The target is a bacterial glyoxalase/fosfomycin resistance/dioxygenase domain-containing protein.

Target sequence: MSLLASQQLKVFVPARDYAVSQQFYRALGFLQEDEVGHVTCFRHGAQCAFLLQDFYVRELAENLMLHLWVDDADAWWQHVHDSELTMHFQVTCSAPEDRPWGARDFTLHDPSGVLWRIGHPL

Starting nanobody, numbered sequentially along the chain: QVKLEESGGGSVQAGGSLRLSCAASGHIGRILTMGWFRQVPGKEREGVARILPTVDKPWYADSVRDRFTISQDNAKNTVYLQMNSLKLEDTAIYYCTLVGYGVRNPGRRIEVWGQGTQVTVSS

Folding the sequences together gives this model.
Amino acid sequence: MSLLASQQLKVFVPARDYAVSQQFYRALGFLQEDEVGHVTCFRHGAQCAFLLQDFYVRELAENLMLHLWVDDADAWWQHVHDSELTMHFQVTCSAPEDRPWGARDFTLHDPSGVLWRIGHPL
Amino acid sequence: QVKLEESGGGSVQAGGSLRLSCAASGHIGRILTMGWFRQVPGKEREGVARILPTVDKPWYADSVRDRFTISQDNAKNTVYLQMNSLKLEDTAIYYCTLVGYGVRNPGRRIEVWGQGTQVTVSS
Repeated sequence: MSLLASQQLKVFVPARDYAVSQQFYRALGFLQEDEVGHVTCFRHGAQCAFLLQDFYVRELAENLMLHLWVDDADAWWQHVHDSELTMHFQVTCSAPEDRPWGARDFTLHDPSGVLWRIGHPL
Repeated sequence: QVKLEESGGGSVQAGGSLRLSCAASGHIGRILTMGWFRQVPGKEREGVARILPTVDKPWYADSVRDRFTISQDNAKNTVYLQMNSLKLEDTAIYYCTLVGYGVRNPGRRIEVWGQGTQVTVSS
């Protein structure tokens, strides 16, 4: 047992419209937990979680980038497409591409302008 | 094995209202999207109204925004389209559609289209 053992690292994610962002992340596939102090934890699997804040500054949101490493980026992209997320939330999503640095990924903006990069290693 | 039961179409004078209903039955694991496309004979299909059932998030085409309202009854896997202030150009065959995942293989995509419901608007 390490004295410096850690359990999770979570990032705070701003929301221009807290209720809309909650809908977006549920539709994307995250599990919404109970709200505590104007912050809601969103979880995916055992190791992936973030804290959605009812707080917004444009420069914070538009300069925040999150990297989600997944088993199959194409399956995630297909889910975004099949869920019609870009249409319902007026957000942008790129197509998956193989990158020179040995990953296959795509980009997705959330409703507040936060950039997600979702990929898997080649 | 998944079926869509459509109802509520018919004829109405311009300015009138109709309500469409679409109930999904069969072995549905998860519904991602549900709603309506429409088609005027000789033209391409166009989206009318869609809903994300899990988050109750509607989408509307610009041509019907503020006149049509999509809603749902999650317990019955049913969606409704309230069509108000109907215009001649709303005359079309309305198709209920559903995209989702199967029960036994949650990764297997399913896409189902109804048989279509005629809506006719006259002056």

Every structure and outcome here is computed, not measured.

The first round makes two replacements in the binder, Thr33→Arg in CDR1 and Arg108→Glu in CDR3. With these in place, the binder is predicted to fall far short of the starting design, which remains the incumbent. Thr33 lies against the target's Ser83 and Glu84, whereas Arg108 has no lasting partner. The variant cannot be placed reliably on the target. Arginine may be too bulky for position 33, but the charge reversal at 108 could also contribute.

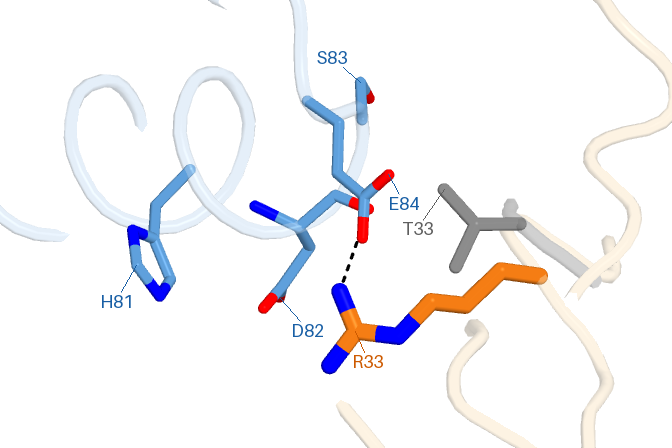
Thr33→Arg is shown near target His81, Asp82, Ser83 and Glu84, with the old side chain gray, the new one orange and target residues blue. Only one of the repeated predictions is pictured each time, with dashes for its possible hydrogen bonds; only those that persist from model to model count as bonds in the text.

The second round combines Leu32→Ala in CDR1 with Lys57→His and Pro58→Gly in CDR2. This mutant looks like a long step backward in the predictions. In the incumbent, Leu32 touches target Asp82, Lys57 meets target His88 and Phe89 with a backbone hydrogen bond to the histidine, and Pro58 grazes that same histidine. No dependable complex emerges for the variant. A smaller side chain at 32 and a more flexible backbone at 58 are possible causes.

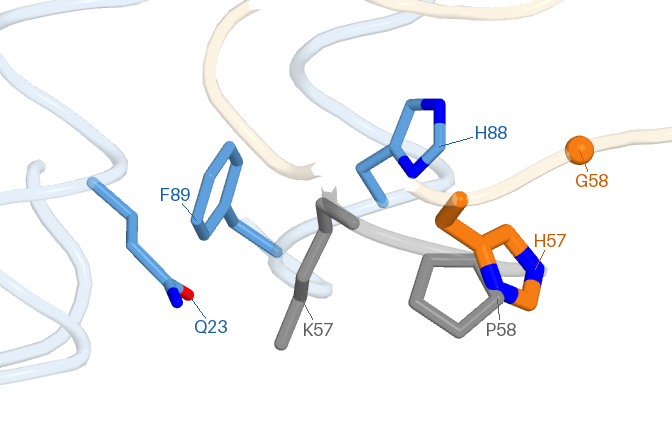
Lys57→His and Pro58→Gly are shown with target Gln23, His88 and Phe89.

The third round tries Thr54→Glu in CDR2. In terms of predicted binding, it is an improvement over the incumbent and is carried forward. Neither threonine nor glutamate keeps a steady contact with the target, so the contacts do not explain the gain.

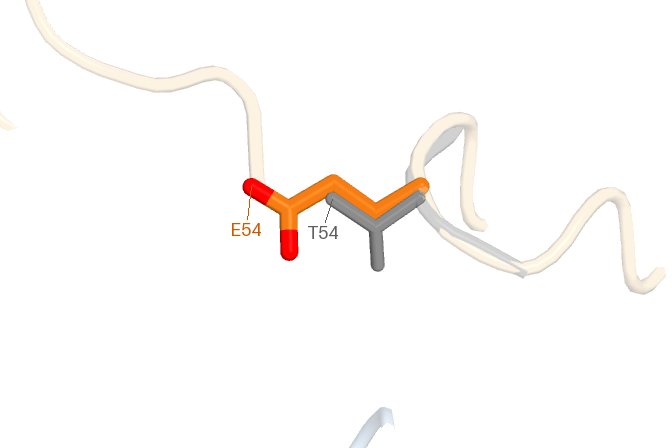
Thr54→Glu is shown with no target residue close enough to draw.

The fourth round pairs Val55→Asn in CDR2 with Val99→Met in CDR3. With both in place, the binder is expected to underperform the incumbent badly. Val55 nestles against the target's helical Gln23, Arg26 and Ala27 and makes a backbone hydrogen bond to Gln23, while Val99 only brushes target Asp82. The variant's placement is uncertain. Polar asparagine may be a poor substitute for compact, nonpolar valine, although its effect cannot be separated from the methionine's.

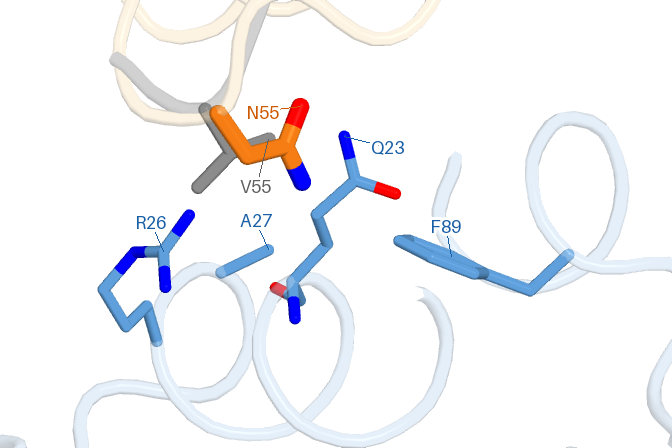
Val55→Asn is laid onto the earlier design's pose beside target Gln23, Arg26, Ala27 and Phe89.

The fifth round brings Leu52→Met in CDR2 and Ile110→Val in CDR3. The modelled mutant looks like an improvement and becomes the incumbent. Leu52 reaches only target His88 and Phe89, whereas Met52 also reaches Ala27, Ser83 and Leu85. The binder's Thr33 gains a hydrogen bond to target His88, and position 110 has no steady contact before or after. Longer, unbranched methionine probably fills this largely nonpolar patch better, though neither replacement is tested alone.

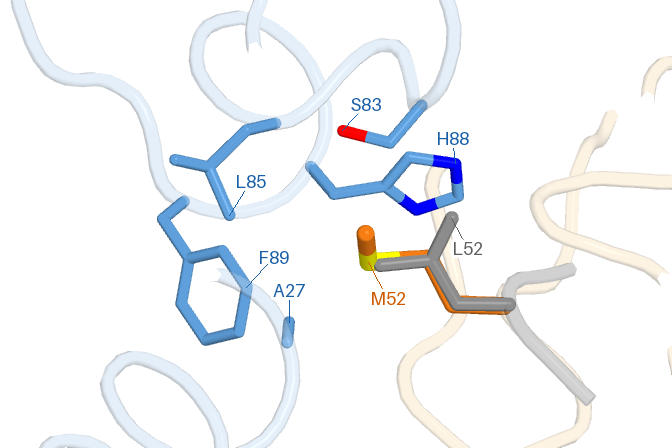
Leu52→Met is shown among target Ala27, Ser83, Leu85, His88 and Phe89.

The sixth round tests Val55→Leu alone. For computed binding, this is a large step backward from the incumbent. Leucine still touches target Gln23 but loses the backbone hydrogen bond and the contacts with Arg26 and Ala27. The disturbance spreads: binder Met52 leaves target Ala27, and binder Thr33 loses target Ser83 and its bond to His88. New contacts from binder Leu32 to target His79 and from binder Arg50 to target Glu84 do not compensate. Since both side chains are nonpolar, the site appears to select for valine's size and shape.

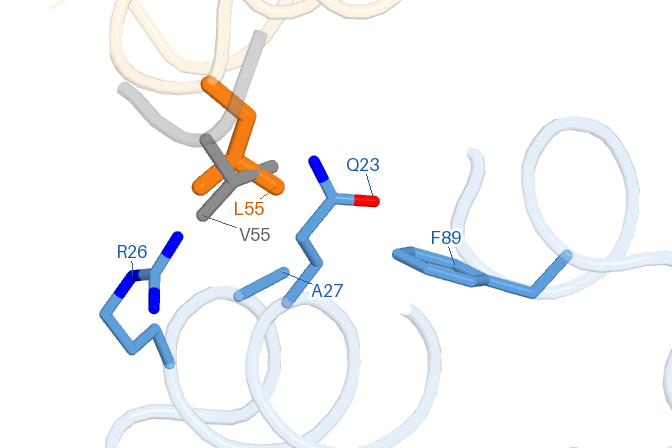
Val55→Leu is shown with target Gln23, Arg26, Ala27 and Phe89.

The seventh round introduces Arg30→Gln and Leu32→Asn in CDR1 and Tyr101→Thr in CDR3. So altered, the binder is predicted to trail the incumbent by a wide margin. Target His79 loses both a glancing contact from Arg30 and a hydrogen bond from Tyr101. Where Leu32 covers target Asp82 and Ser83, asparagine retains only Ser83. Together the replacements seem to loosen the hold on this helix.

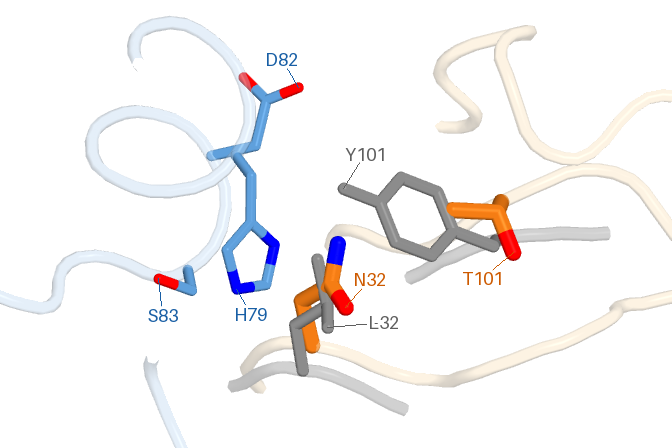
Leu32→Asn and Tyr101→Thr are shown with target His79, Asp82 and Ser83.

The eighth round alters CDR2 with Arg50→Ile, Ile51→Phe and Asp56→Phe. Frankly, the computed result looks like a severe setback. In the incumbent, Arg50 forms a salt bridge with target Glu84 and leans on Met87, Ile51 skims target His88, and Asp56 has a backbone hydrogen bond to target Gln23. The variant finds no convincing orientation. Isoleucine cannot form the salt bridge, a plausible cost, but the bulky phenylalanines may also distort the loop.

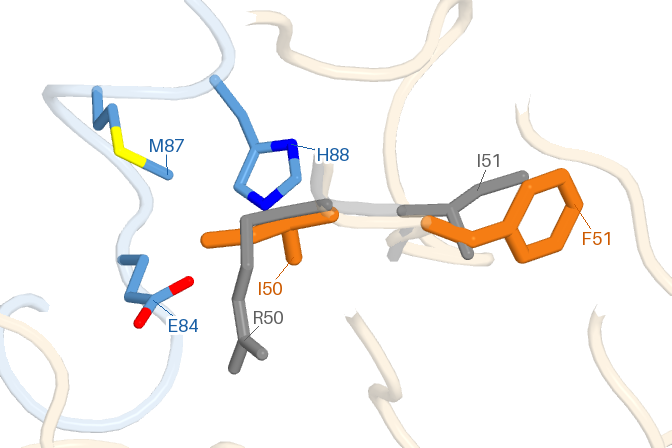
Arg50→Ile and Ile51→Phe are laid onto the earlier design's pose near target Glu84, Met87 and His88.

The ninth round makes Lys57→Pro and Pro58→Ile. In terms of predicted binding, the pair is far behind the incumbent. Pro57 still rests against target His88 and Phe89, and Ile58 remains marginal, but the backbone hydrogen bond to His88 disappears, perhaps because proline lacks an amide hydrogen and restricts the chain. Binder Val55 loses its backbone bond to target Gln23 and picks up Phe89, while binder Asp56 gains contacts with Gln23. Binder Thr33 also loses its bond to target His88, and binder Met52 its contact with target Ala27, suggesting a shifted fit.

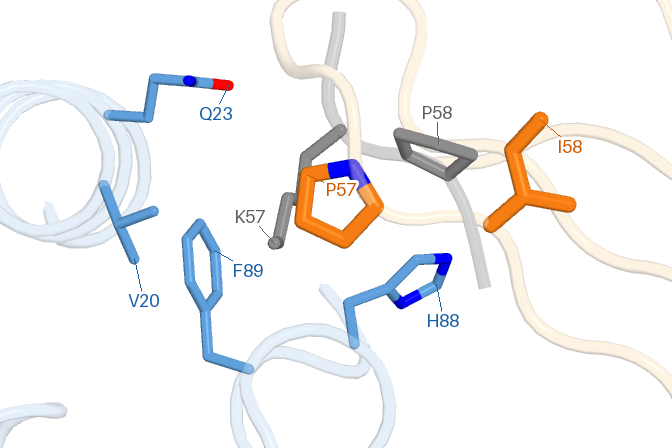
Lys57→Pro and Pro58→Ile are shown with target Val20, Gln23, His88 and Phe89.

The tenth round joins Thr33→Asp to Asp56→Asn. With these in place, the modelled binder appears much weaker than the incumbent. Thr33 sits against target Ser83 and Glu84 and hydrogen-bonds to Glu84 and His88, while Asp56 makes its backbone bond to target Gln23. The new contacts cannot be assigned with confidence, but aspartate at 33 would put a negative charge beside target Glu84, where repulsion is likely.

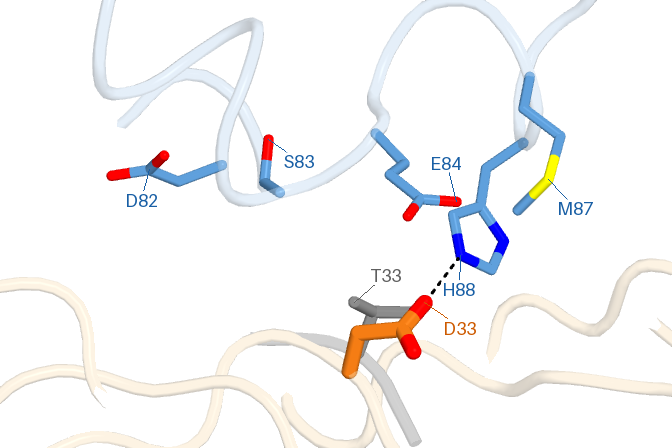
Thr33→Asp is shown with target Asp82, Ser83, Glu84, Met87 and His88.

The eleventh round combines Val55→Asp, Pro58→Leu and Tyr101→Leu. The mutant looks like a major loss in predicted binding, and it yields no trustworthy complex. Aspartate would bring a charge into valine's close fit against target Gln23, Arg26 and Ala27, and a leucine side chain cannot reproduce tyrosine's hydrogen bond to target His79. Pro58 scarcely meets the target but may help shape the loop.

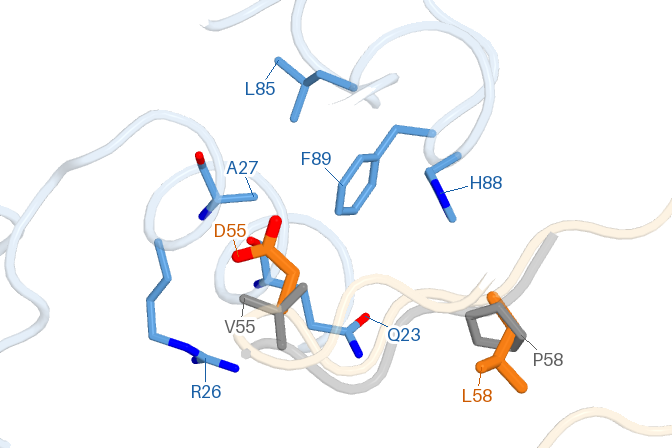
Val55→Asp and Pro58→Leu are laid onto the earlier design's pose near target Gln23, Arg26, Ala27 and His88.

The twelfth round makes Leu32→Ile and, in CDR3, Arg109→Tyr. For expected binding, this is a steep decline from the incumbent. Arg109 lies along target Asp82 and forms a salt bridge with it, while Leu32 touches target Asp82 and Ser83. The variant's binding mode is unresolved. Neutral tyrosine gives up the charge pairing, which may matter, as may isoleucine's different branching.

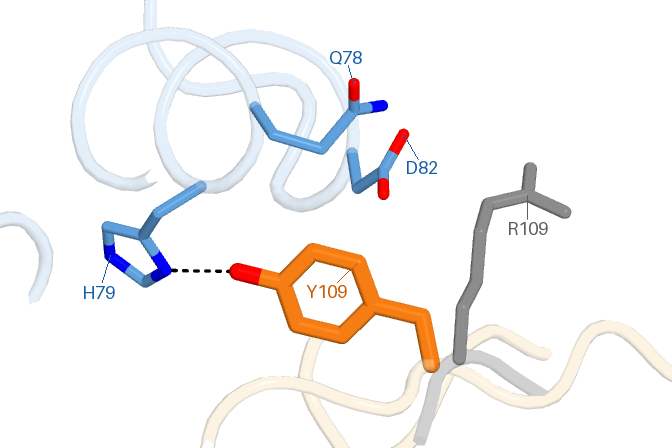
Arg109→Tyr is shown with target Gln78, His79 and Asp82.

The thirteenth round tries Leu32→Phe with Asp56→Tyr. Carrying both, the binder is predicted to do far worse than the incumbent. No reliable arrangement shows what becomes of Leu32's contacts with target Asp82 and Ser83 or Asp56's backbone bond to target Gln23. Either aromatic ring could crowd the interface.

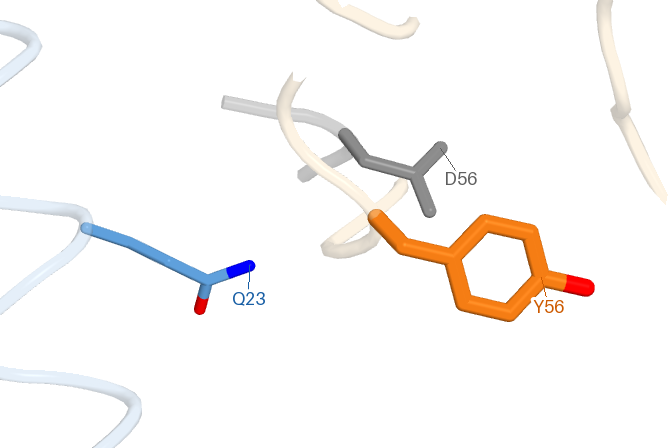
Asp56→Tyr is laid onto the earlier design's pose beside target Gln23.

The fourteenth round couples the reversion Met52→Leu with Lys57→Thr. This mutant looks like a large step backward in the predictions. Thr57 preserves lysine's contacts with target His88 and Phe89, including the backbone bond. Leu52, however, keeps only target His88 from methionine's broad patch. Binder Leu32 also loses target Ser83, and binder Thr33 its bond to target His88. The pattern supports a role for methionine's reach without excluding a cost from threonine.

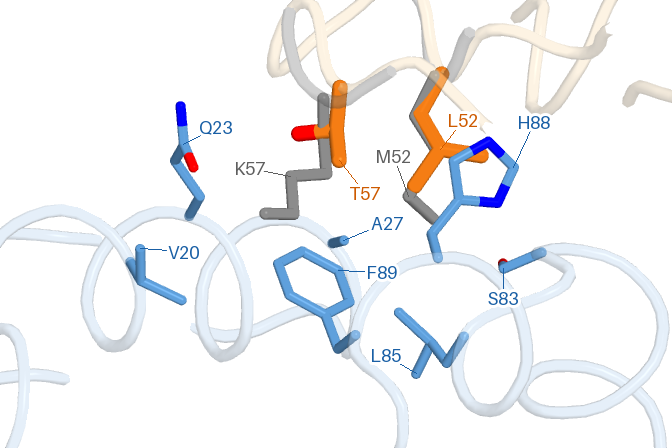
Met52→Leu and Lys57→Thr are shown with target residues including Ala27, Ser83, Leu85, His88 and Phe89.

The fifteenth round introduces Leu32→Gln, Val99→Lys and Tyr101→Thr. In terms of computed binding, the set is a step backward from the incumbent, though milder than the earlier losses. Gln32 keeps contact with target Asp82 and Ser83, Lys99 trades valine's contact with target Asp82 for a salt bridge to Glu84, and binder Arg109 gains target Gln78. Thr101 again lacks the hydrogen bond to target His79. The new charge pair may partly offset that loss.

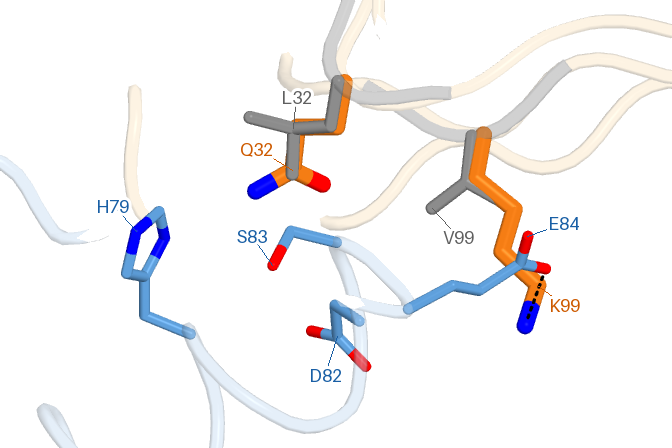
Leu32→Gln and Val99→Lys are shown with target His79, Asp82, Ser83 and Glu84.

The sixteenth round makes Thr33→Val, Tyr101→Arg and, also in CDR3, Gly102→Ser. With these in place, the binder is predicted to outbind the incumbent, and all three are kept. Val33 still touches target Glu84 but gives up Ser83 and threonine's hydrogen bonds. Arg101 exchanges the bond to target His79 for close contact and a salt bridge with Asp82, while position 102 remains without a steady partner. Binder Lys57 loses its backbone bond to target His88, and binder Val99 leaves target Asp82. The salt bridge plausibly outweighs these losses, but no variant isolates it.

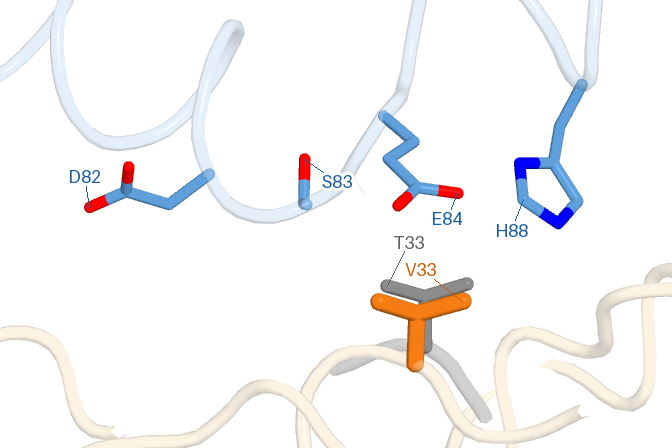
Thr33→Val is shown with target Asp82, Ser83, Glu84 and His88.

The best design overall carries Thr33→Val, Leu52→Met, Thr54→Glu, Tyr101→Arg, Gly102→Ser and Ile110→Val. Its interface is modelled with confidence, and it is predicted to bind far better than the starting nanobody.

Final sequence: QVKLEESGGGSVQAGGSLRLSCAASGHIGRILVMGWFRQVPGKEREGVARIMPEVDKPWYADSVRDRFTISQDNAKNTVYLQMNSLKLEDTAIYYCTLVGRSVRNPGRRVEVWGQGTQVTVSS

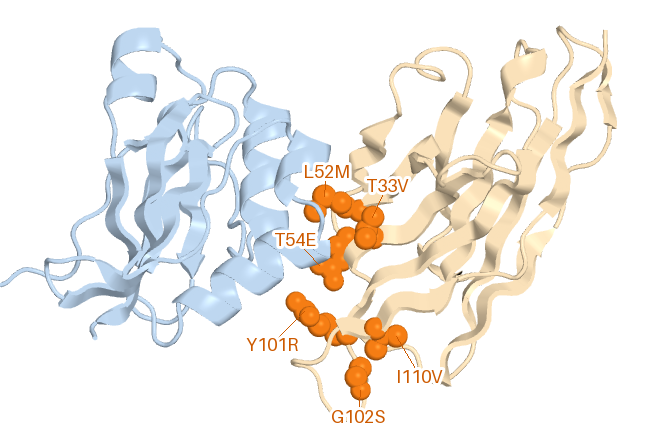
The whole final complex is shown with the target pale blue, the binder pale orange and side chains that differ from the start as orange spheres.

Against this mostly helical site, the predictions favor positive charge facing the acidic residues and closely fitted nonpolar side chains alongside. Binder Arg50 pairs with target Glu84, and binder Arg101 and Arg109 with target Asp82. Flexible methionine at binder position 52 spans the patch around target Leu85, His88 and Phe89, while compact valine at 55 fits against target Gln23, Arg26 and Ala27. Binder Asp56 adds a backbone bond to target Gln23, and binder Lys57 and the unvaried Trp59 together cover target Met87, His88 and Phe89. In CDR1, leucine at 32 and a small, uncharged residue at 33 suit the stretch from target Asp82 to Glu84. Glutamate at binder position 54 is also favored, for no reason visible in the contacts.

The clearest thing to avoid is enlarging binder Val55, since even leucine brings a large predicted loss. Combined replacements argue more tentatively against polar residues at 55, charge at 33, aromatic rings at 32 or 56, proline at 57, and removal of Arg50, Met52, Pro58 or Arg109. Hydrogen bonds to target His79 and His88 appear negotiable, since the best design does without them.